# Substitutions in a nanobody against a PIN domain protein

The target is a PIN domain-containing protein from Gammaproteobacteria.

Target sequence: MIHFDTNALIALPHWARAGHPLVKRVVQGEAAAVCAAVWYEYLLGPLADGESELAHAFLSGRVEPMLEEDAVLGAELFNAAGRRRTLRTDALIAAAAIRAGADFVTLNVTDFQPFVVHGLRLVPASLA

Starting nanobody, numbered sequentially rather than by an antibody scheme: QVQLQESGGGLVQAGGSLRLSCAASGSISKEYGMGWYRQAPGKQREFVAISLEDGAIYAGSVKGRFTISRDNAKNTVYLQMNSLEPEDTAVYYCNVMVDGRDYWGQGTQVTVSA

The two are predicted to dock like this:
Amino acid sequence: MIHFDTNALIALPHWARAGHPLVKRVVQGEAAAVCAAVWYEYLLGPLADGESELAHAFLSGRVEPMLEEDAVLGAELFNAAGRRRTLRTDALIAAAAIRAGADFVTLNVTDFQPFVVHGLRLVPASLA
Amino acid sequence: QVQLQESGGGLVQAGGSLRLSCAASGSISKEYGMGWYRQAPGKQREFVAISLEDGAIYAGSVKGRFTISRDNAKNTVYLQMNSLEPEDTAVYYCNVMVDGRDYWGQGTQVTVSA
Repeated sequence: MIHFDTNALIALPHWARAGHPLVKRVVQGEAAAVCAAVWYEYLLGPLADGESELAHAFLSGRVEPMLEEDAVLGAELFNAAGRRRTLRTDALIAAAAIRAGADFVTLNVTDFQPFVVHGLRLVPASLA
Repeated sequence: QVQLQESGGGLVQAGGSLRLSCAASGSISKEYGMGWYRQAPGKQREFVAISLEDGAIYAGSVKGRFTISRDNAKNTVYLQMNSLEPEDTAVYYCNVMVDGRDYWGQGTQVTVSA
């Protein structure tokens, strides 16, 4: 299971066309998803024509709901990371990825690094 | 620069099949995805399928009916369209991204009659 952050999902059309290794994993059968918070941020755009359809197809429509336990863990992550206002959404996204037991892909590793000690599995992503 | 030329469009009855081809003017490395988009009159262009080195991705509306394939020796991508429906009526465009730049063909018309 792979979860994508918003910036990784934005990069996805370019990664797909460039043969990125993470795209290969998903095309070969590994499940890929985002939480609803990521999908919302992604759809705020702007998006080029056809990009959201490609992303949705790549995920096989796996846009996962936010749950009460994501709010609980997300608050714990946020507080443990020093209560920085810029991490409010990132903490929720990380909580959903941890609940899913997913490898988490982001281009903003620095913001998610504090959550690794709490069970977030960051996967290195090379930019195409 | 890359030039793309689509062919194989036409008029077909619902339930029928067509095979689209897109030939590139030069050799395109197999690592670059080649794909198909379509645009119906008055609508935005939408994703159909993309052929990748290790597989393919399809839009949900065409999955199971359309098959993309690629012949790297001929620099050509194909779209086999089966079980065509009137909603598949559109201009179909071939696409490739090379060195961060998108290239598009001029399109081929597919018309599916009820």

Nothing here is measured in a lab: every structure and every effect is a computational prediction.

## Design 1

The substitution is G to Y at position 33, in CDR1, where glycine makes a backbone-to-backbone hydrogen bond with target R17. It appears to impair predicted binding severely. No reliable pose emerges, so one can only guess that the surrounding loops, as they stand, accommodate a ring poorly.

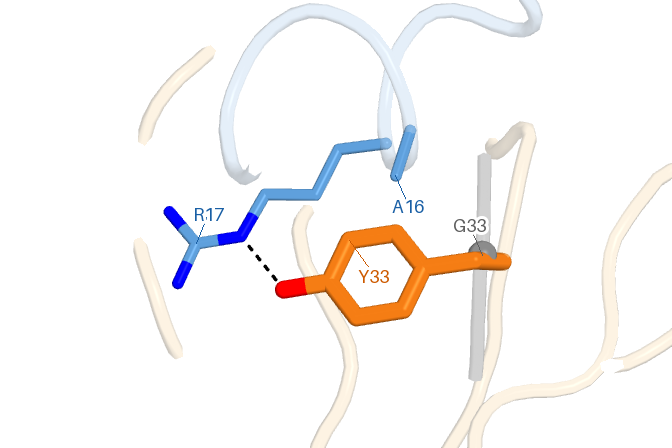
G to Y at position 33 beside target A16 and R17, with the old side chain gray, the new one orange and target residues blue. The close-ups each come from a single predicted structure, whose polar contacts are dashed; the text goes by what most predictions agree on, which may be fewer bonds.

## Design 2

This design combines G to N at position 33, D to S at 54, G to A at 55 and N to S at 95. Binder G33 bonds to target R17 and D54 forms a salt bridge with target K24, while G55 and N95 graze target V27 and R17 respectively. Relative to the reference (the best design so far, here the start), it is predicted to bind far worse. Its placement is uncertain, and no single substitution can be blamed.

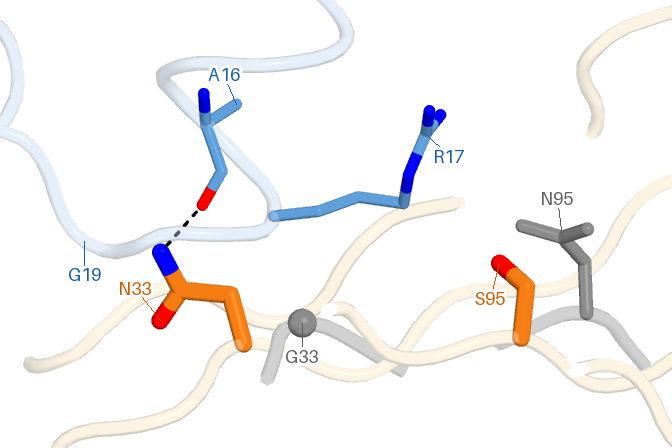
G to N at position 33 and N to S at 95, with target A16, R17 and G19.

## Design 3

G to Y at position 33 comes with L to W at 52, D to W at 54 and I to L at 57. The old residues contact, in order, target R17, A16, K24 and a hydrophobic patch of V27, L54, A57 and F58. Following these substitutions, the modelled complex shows greatly impaired binding. There is no dependable pose to inspect, though three added aromatics may crowd the interface.

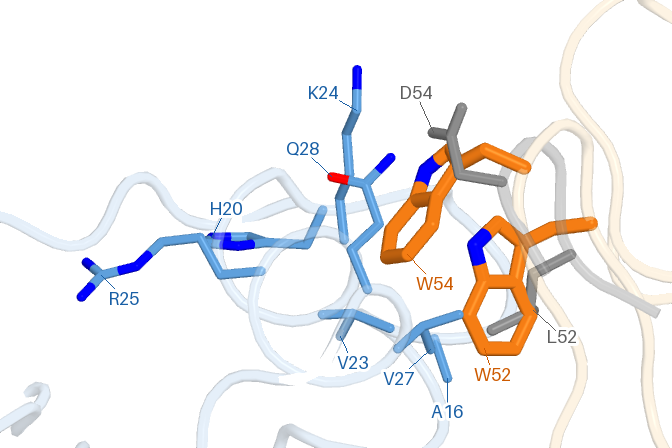
D to W at position 54 and L to W at 52, laid onto the reference pose near target A16, V23, K24 and V27.

## Design 4

Y to Q at position 32 replaces a CDR1 ring that only brushes target R17. After this substitution, the binder is expected to bind tighter, and it becomes the reference. Glutamine touches R17 just as lightly, so the contacts leave the gain unexplained.

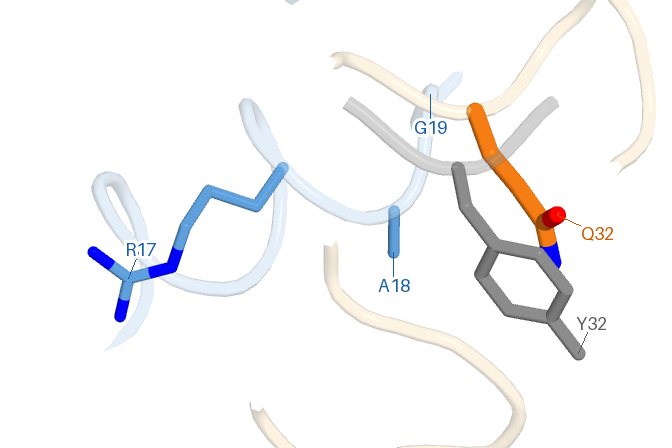
Y to Q at position 32, with target R17, A18 and G19.

## Design 5

The substitutions are E to D at position 31, L to M at 52, G to V at 55 and M to F at 97. Binder M97, in CDR3, rests against target H14 and R17, and the other three make only glancing contacts. The set appears to weaken predicted binding sharply. The binder cannot be placed reliably, which leaves the cause open.

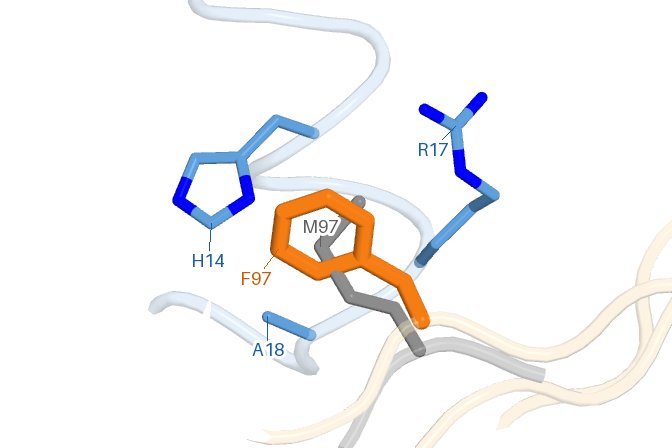
M to F at position 97, with target H14, R17 and A18.

## Design 6

Here G to V at position 33 joins E to Y at 53, D to Q at 54 and I to V at 57. Binder G33 bonds to target R17, E53 pairs with target K24, D54 skims the same helix, and I57 sits on the hydrophobic patch. Relative to the reference, this design is predicted to bind much worse. It has no trustworthy pose, but losing both acids near target K24 could contribute.

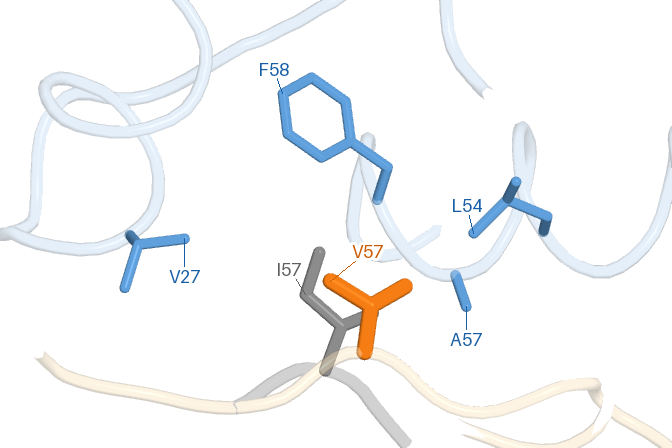
I to V at position 57, with target V27, L54, A57 and F58.

## Design 7

G to Y at position 33 returns alone, now alongside binder Q32, again replacing the glycine bonded to target R17. Following the substitution, the complex shows heavily impaired computed binding and no settled pose. Glutamine next door is evidently not enough to accommodate the ring.

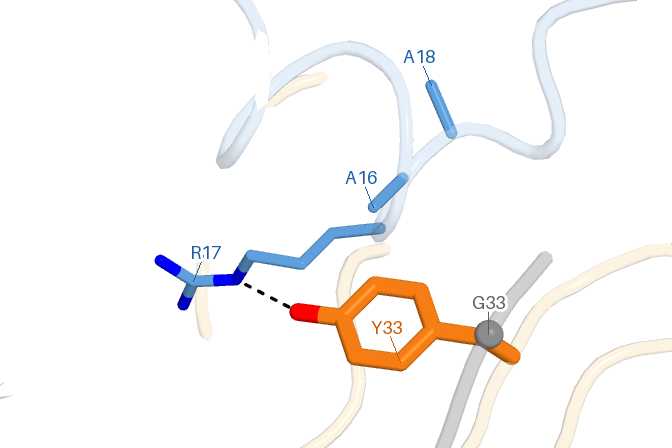
G to Y at position 33, with target A16, R17 and A18.

## Design 8

E to L at position 31 removes an acid that lightly touches target A18 and G19. Afterwards the binder is predicted to hold tighter, and L31 is carried forward. The leucine has no lasting target contact, but binder Q32 now hydrogen-bonds to the backbone of target A18, and both Q32 and M97 lie against that alanine. The benefit is probably indirect, through a repositioned CDR1.

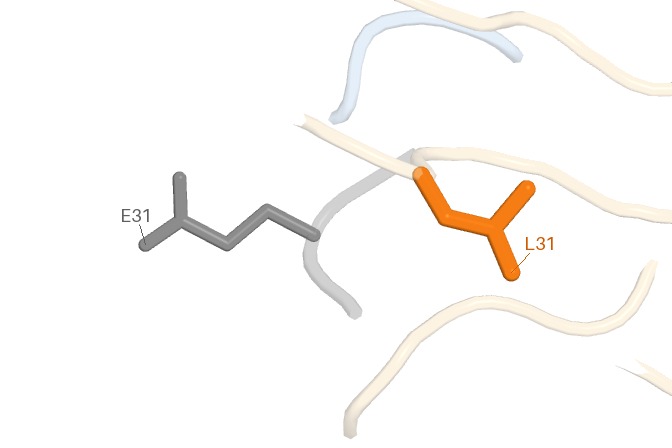
E to L at position 31, with the old binder laid onto the new pose and no target residue close enough to draw.

## Design 9

This design pairs L to V at position 52 with Y to I at 58. Binder L52 leans on target V27, and Y58 grazes target A57. The pair appears to improve predicted binding and enters the reference.

Binder V52 now meets target V23, while I58 remains peripheral. Binder I50 and E53 also gain packing against target A16 and K24 respectively. Smaller side chains may let CDR2 settle closer, though neither substitution is tested alone.

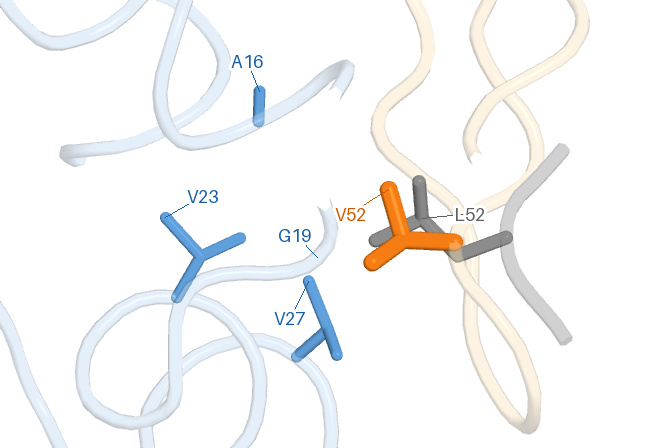
L to V at position 52, with target A16, G19, V23 and V27.

## Design 10

The substitutions are G to A at position 33, I to V at 50, G to N at 55 and I to K at 57. Binder G33 bonds to target R17, I50 covers target A16 and R17, G55 brushes target V27, and I57 occupies the hydrophobic patch. Relative to the reference, this design is expected to bind far worse. No convincing pose results, and a charged lysine on a nonpolar surface is one plausible cause among several.

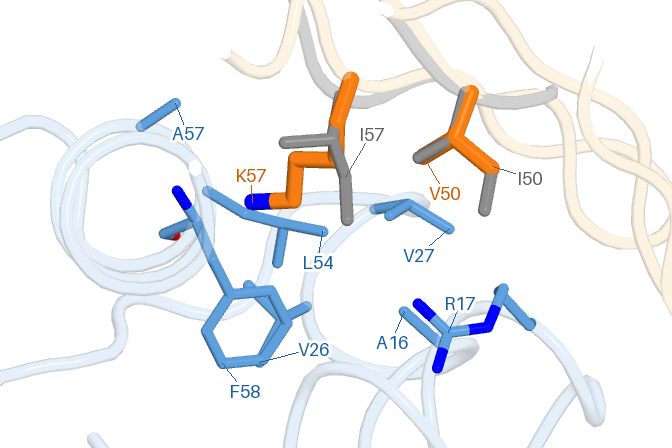
I to K at position 57 and I to V at 50, laid onto the reference pose near target A16, R17, V27 and F58.

## Design 11

This design combines K to S at position 30, G to Y at 33, V to L at 52 and M to Y at 97. Binder K30 has no stable contact, G33 bonds to target R17, V52 meets target V23, and M97 spans target H14, R17 and A18. Following these substitutions, the modelled complex shows improved binding, and all four are kept.

Binder Y33 gives up the backbone bond and lies against target A16 and R17, with L52 also on A16 and Y97 on R17. Binder Q32 moves its hydrogen bond from target A18 to the A16 backbone, I50 leaves A16, and D54 gains packing against target K24 and Q28.

Aromatic rings suit arginine's flat, charged end and its aliphatic stem, which may explain the gain. Since Y33 fares badly in designs 1 and 7, it probably depends on accompanying changes, perhaps Y97.

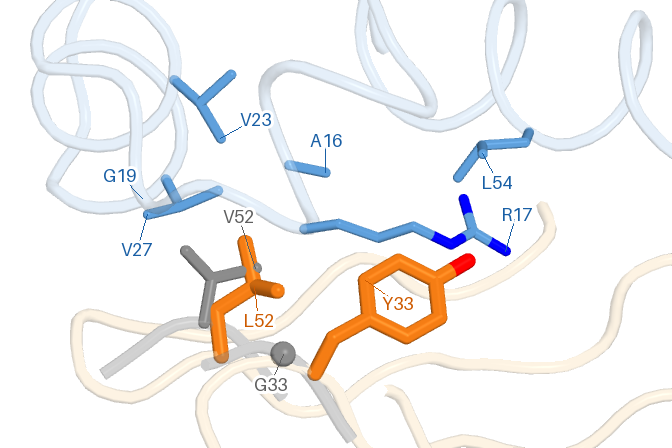
V to L at position 52 and G to Y at 33, with target A16, R17, V23 and V27.

## Design 12

Y to I at position 97 replaces a ring resting on target R17. After this substitution, the binder is predicted to bind much more loosely. Isoleucine still reaches R17, but target A16 loses its hydrogen bond from binder Q32 and its packing with L52. Tyrosine may support the wider arrangement in a way a branched aliphatic side chain cannot.

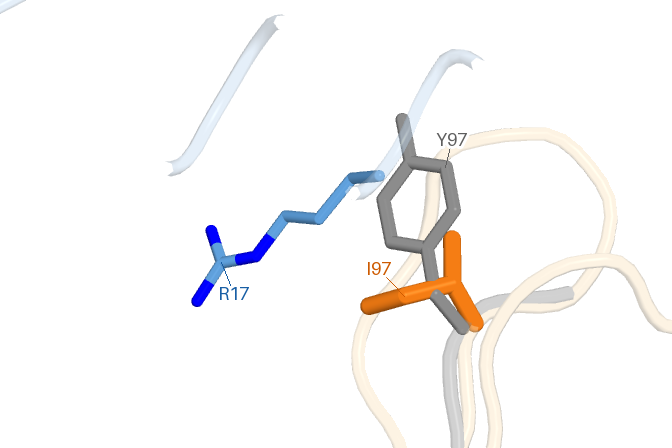
Y to I at position 97, with target R17.

## Design 13

Four starting residues return: Q to Y at position 32, Y to G at 33, I to Y at 58 and Y to M at 97. In the reference, Q32 contacts target A16 and G19, both tyrosines meet target R17, and I58 skims target A57. The reversal appears to impair predicted binding greatly.

Binder G33 regains its backbone bond, Y32 lies on target A18, G19 and K24, and M97 again spans target H14, R17 and A18. Binder Y37 and I50 also engage R17. These contacts seem a poor trade for the two rings and the bond to A16.

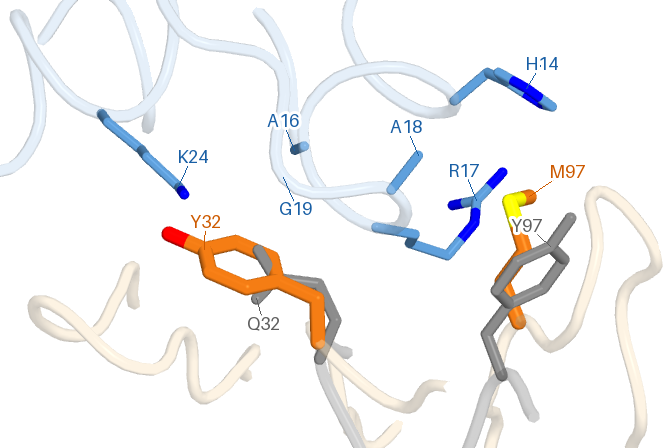
Q to Y at position 32 and Y to M at 97, with target H14, A16, R17, A18, G19 and K24.

## Design 14

Y to Q at position 33 exchanges the ring on target A16 and R17 for a flexible amide. Relative to the reference, this design is predicted to bind worse. Q33 hardly reaches either residue, and binder Q32 loses its bond to A16, although I50 picks up target L54. In this setting the ring's broad surface probably matters.

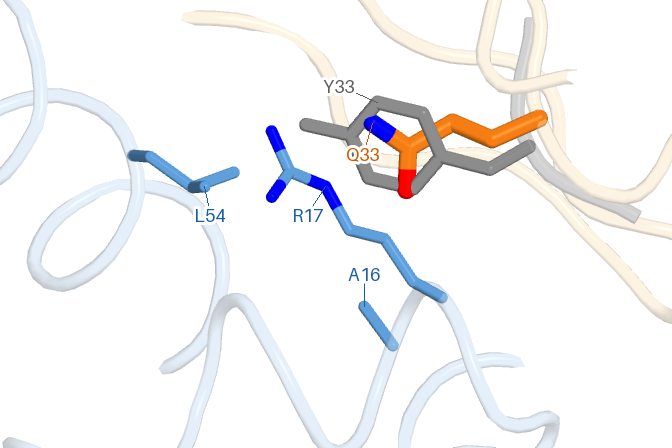
Y to Q at position 33, with target A16, R17 and L54.

## Design 15

Q to D at position 32 replaces the residue that bonds to the target's A16 backbone and rests on G19. Following the substitution, the complex shows roughly unchanged computed binding, and the reference keeps Q32. Aspartate makes no steady contact, and binder L52 loses its packing on target A16. Those contacts therefore look dispensable, which points to the missing rings as the main problem in designs 12 and 14.

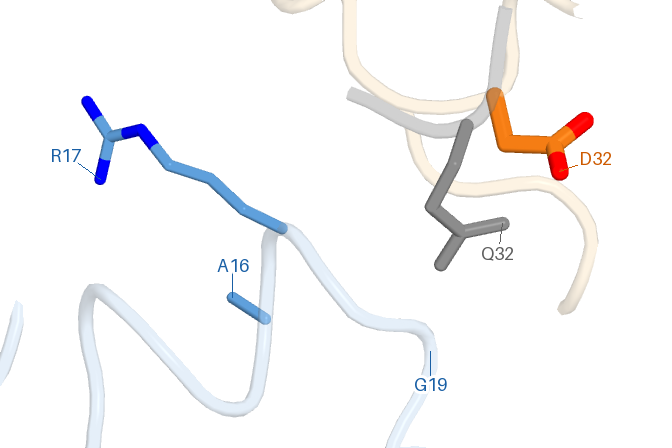
Q to D at position 32, with target A16, R17 and G19.

## Design 16

Y to P at position 33 again replaces the tyrosine on target A16 and R17. Afterwards the binder is expected to bind far more loosely. Proline retains R17, but binder positions 32, 33 and 52 all lose their hold on A16. Binder D54 loses packing on target K24 while gaining a hydrogen bond to Q28. Proline likely offers too little surface and may also distort CDR1.

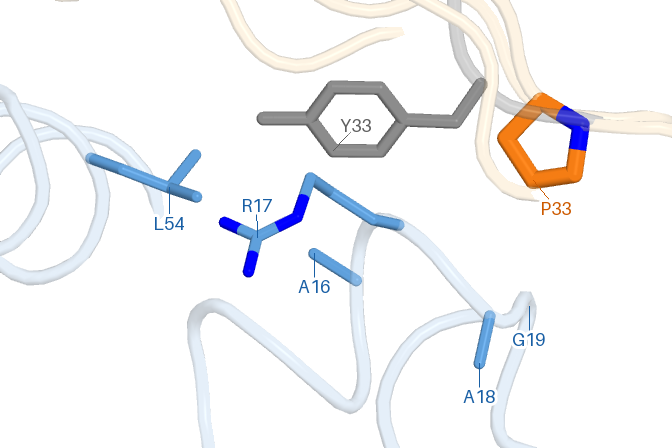
Y to P at position 33, with target A16, R17, A18 and G19.

## What the predictions favor

The best overall is design 11, predicted to bind far better than the start, with a confidently modelled interface. It differs from the start by S30, L31, Q32, Y33, I58 and Y97.

Final sequence: QVQLQESGGGLVQAGGSLRLSCAASGSISSLQYMGWYRQAPGKQREFVAISLEDGAIIAGSVKGRFTISRDNAKNTVYLQMNSLEPEDTAVYYCNVYVDGRDYWGQGTQVTVSA

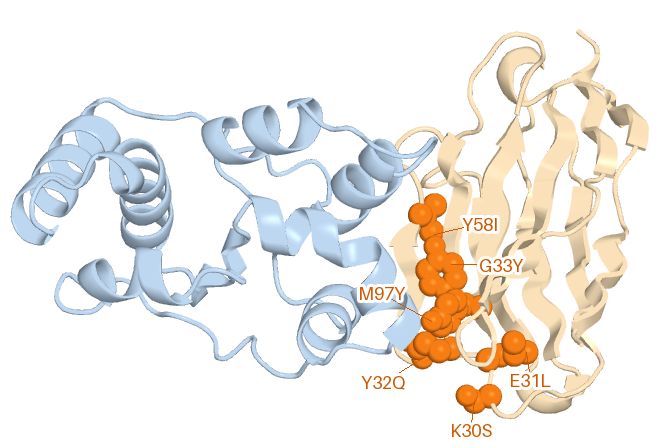
The whole final complex, with the target pale blue, the binder pale orange and side chains that differ from the start as orange spheres.

The predictions favor a binder built around target R17, with tyrosines at positions 33 and 97 and a salt bridge from D102. Once both rings are present, every tested replacement of either lowers predicted binding. Context matters, though, because Y33 added alone to early designs is strongly disfavored. Nearby, leucine is preferred to glutamate at binder position 31, while 32 accepts glutamine or aspartate.

In CDR2, the favored design keeps hydrophobic I57 on target V27, L54, A57 and F58, acidic D54 against target K24, and aliphatic L52 beside target A16. These positions change only in combinations, so their individual needs are less certain. Framework Q44, R45 and F47, never varied, complete the interface along the target's D49 to A57 stretch.

The predictions argue against removing either tyrosine and, more tentatively, against crowding CDR2 with tryptophans, stripping its acids or putting a charge on the hydrophobic patch.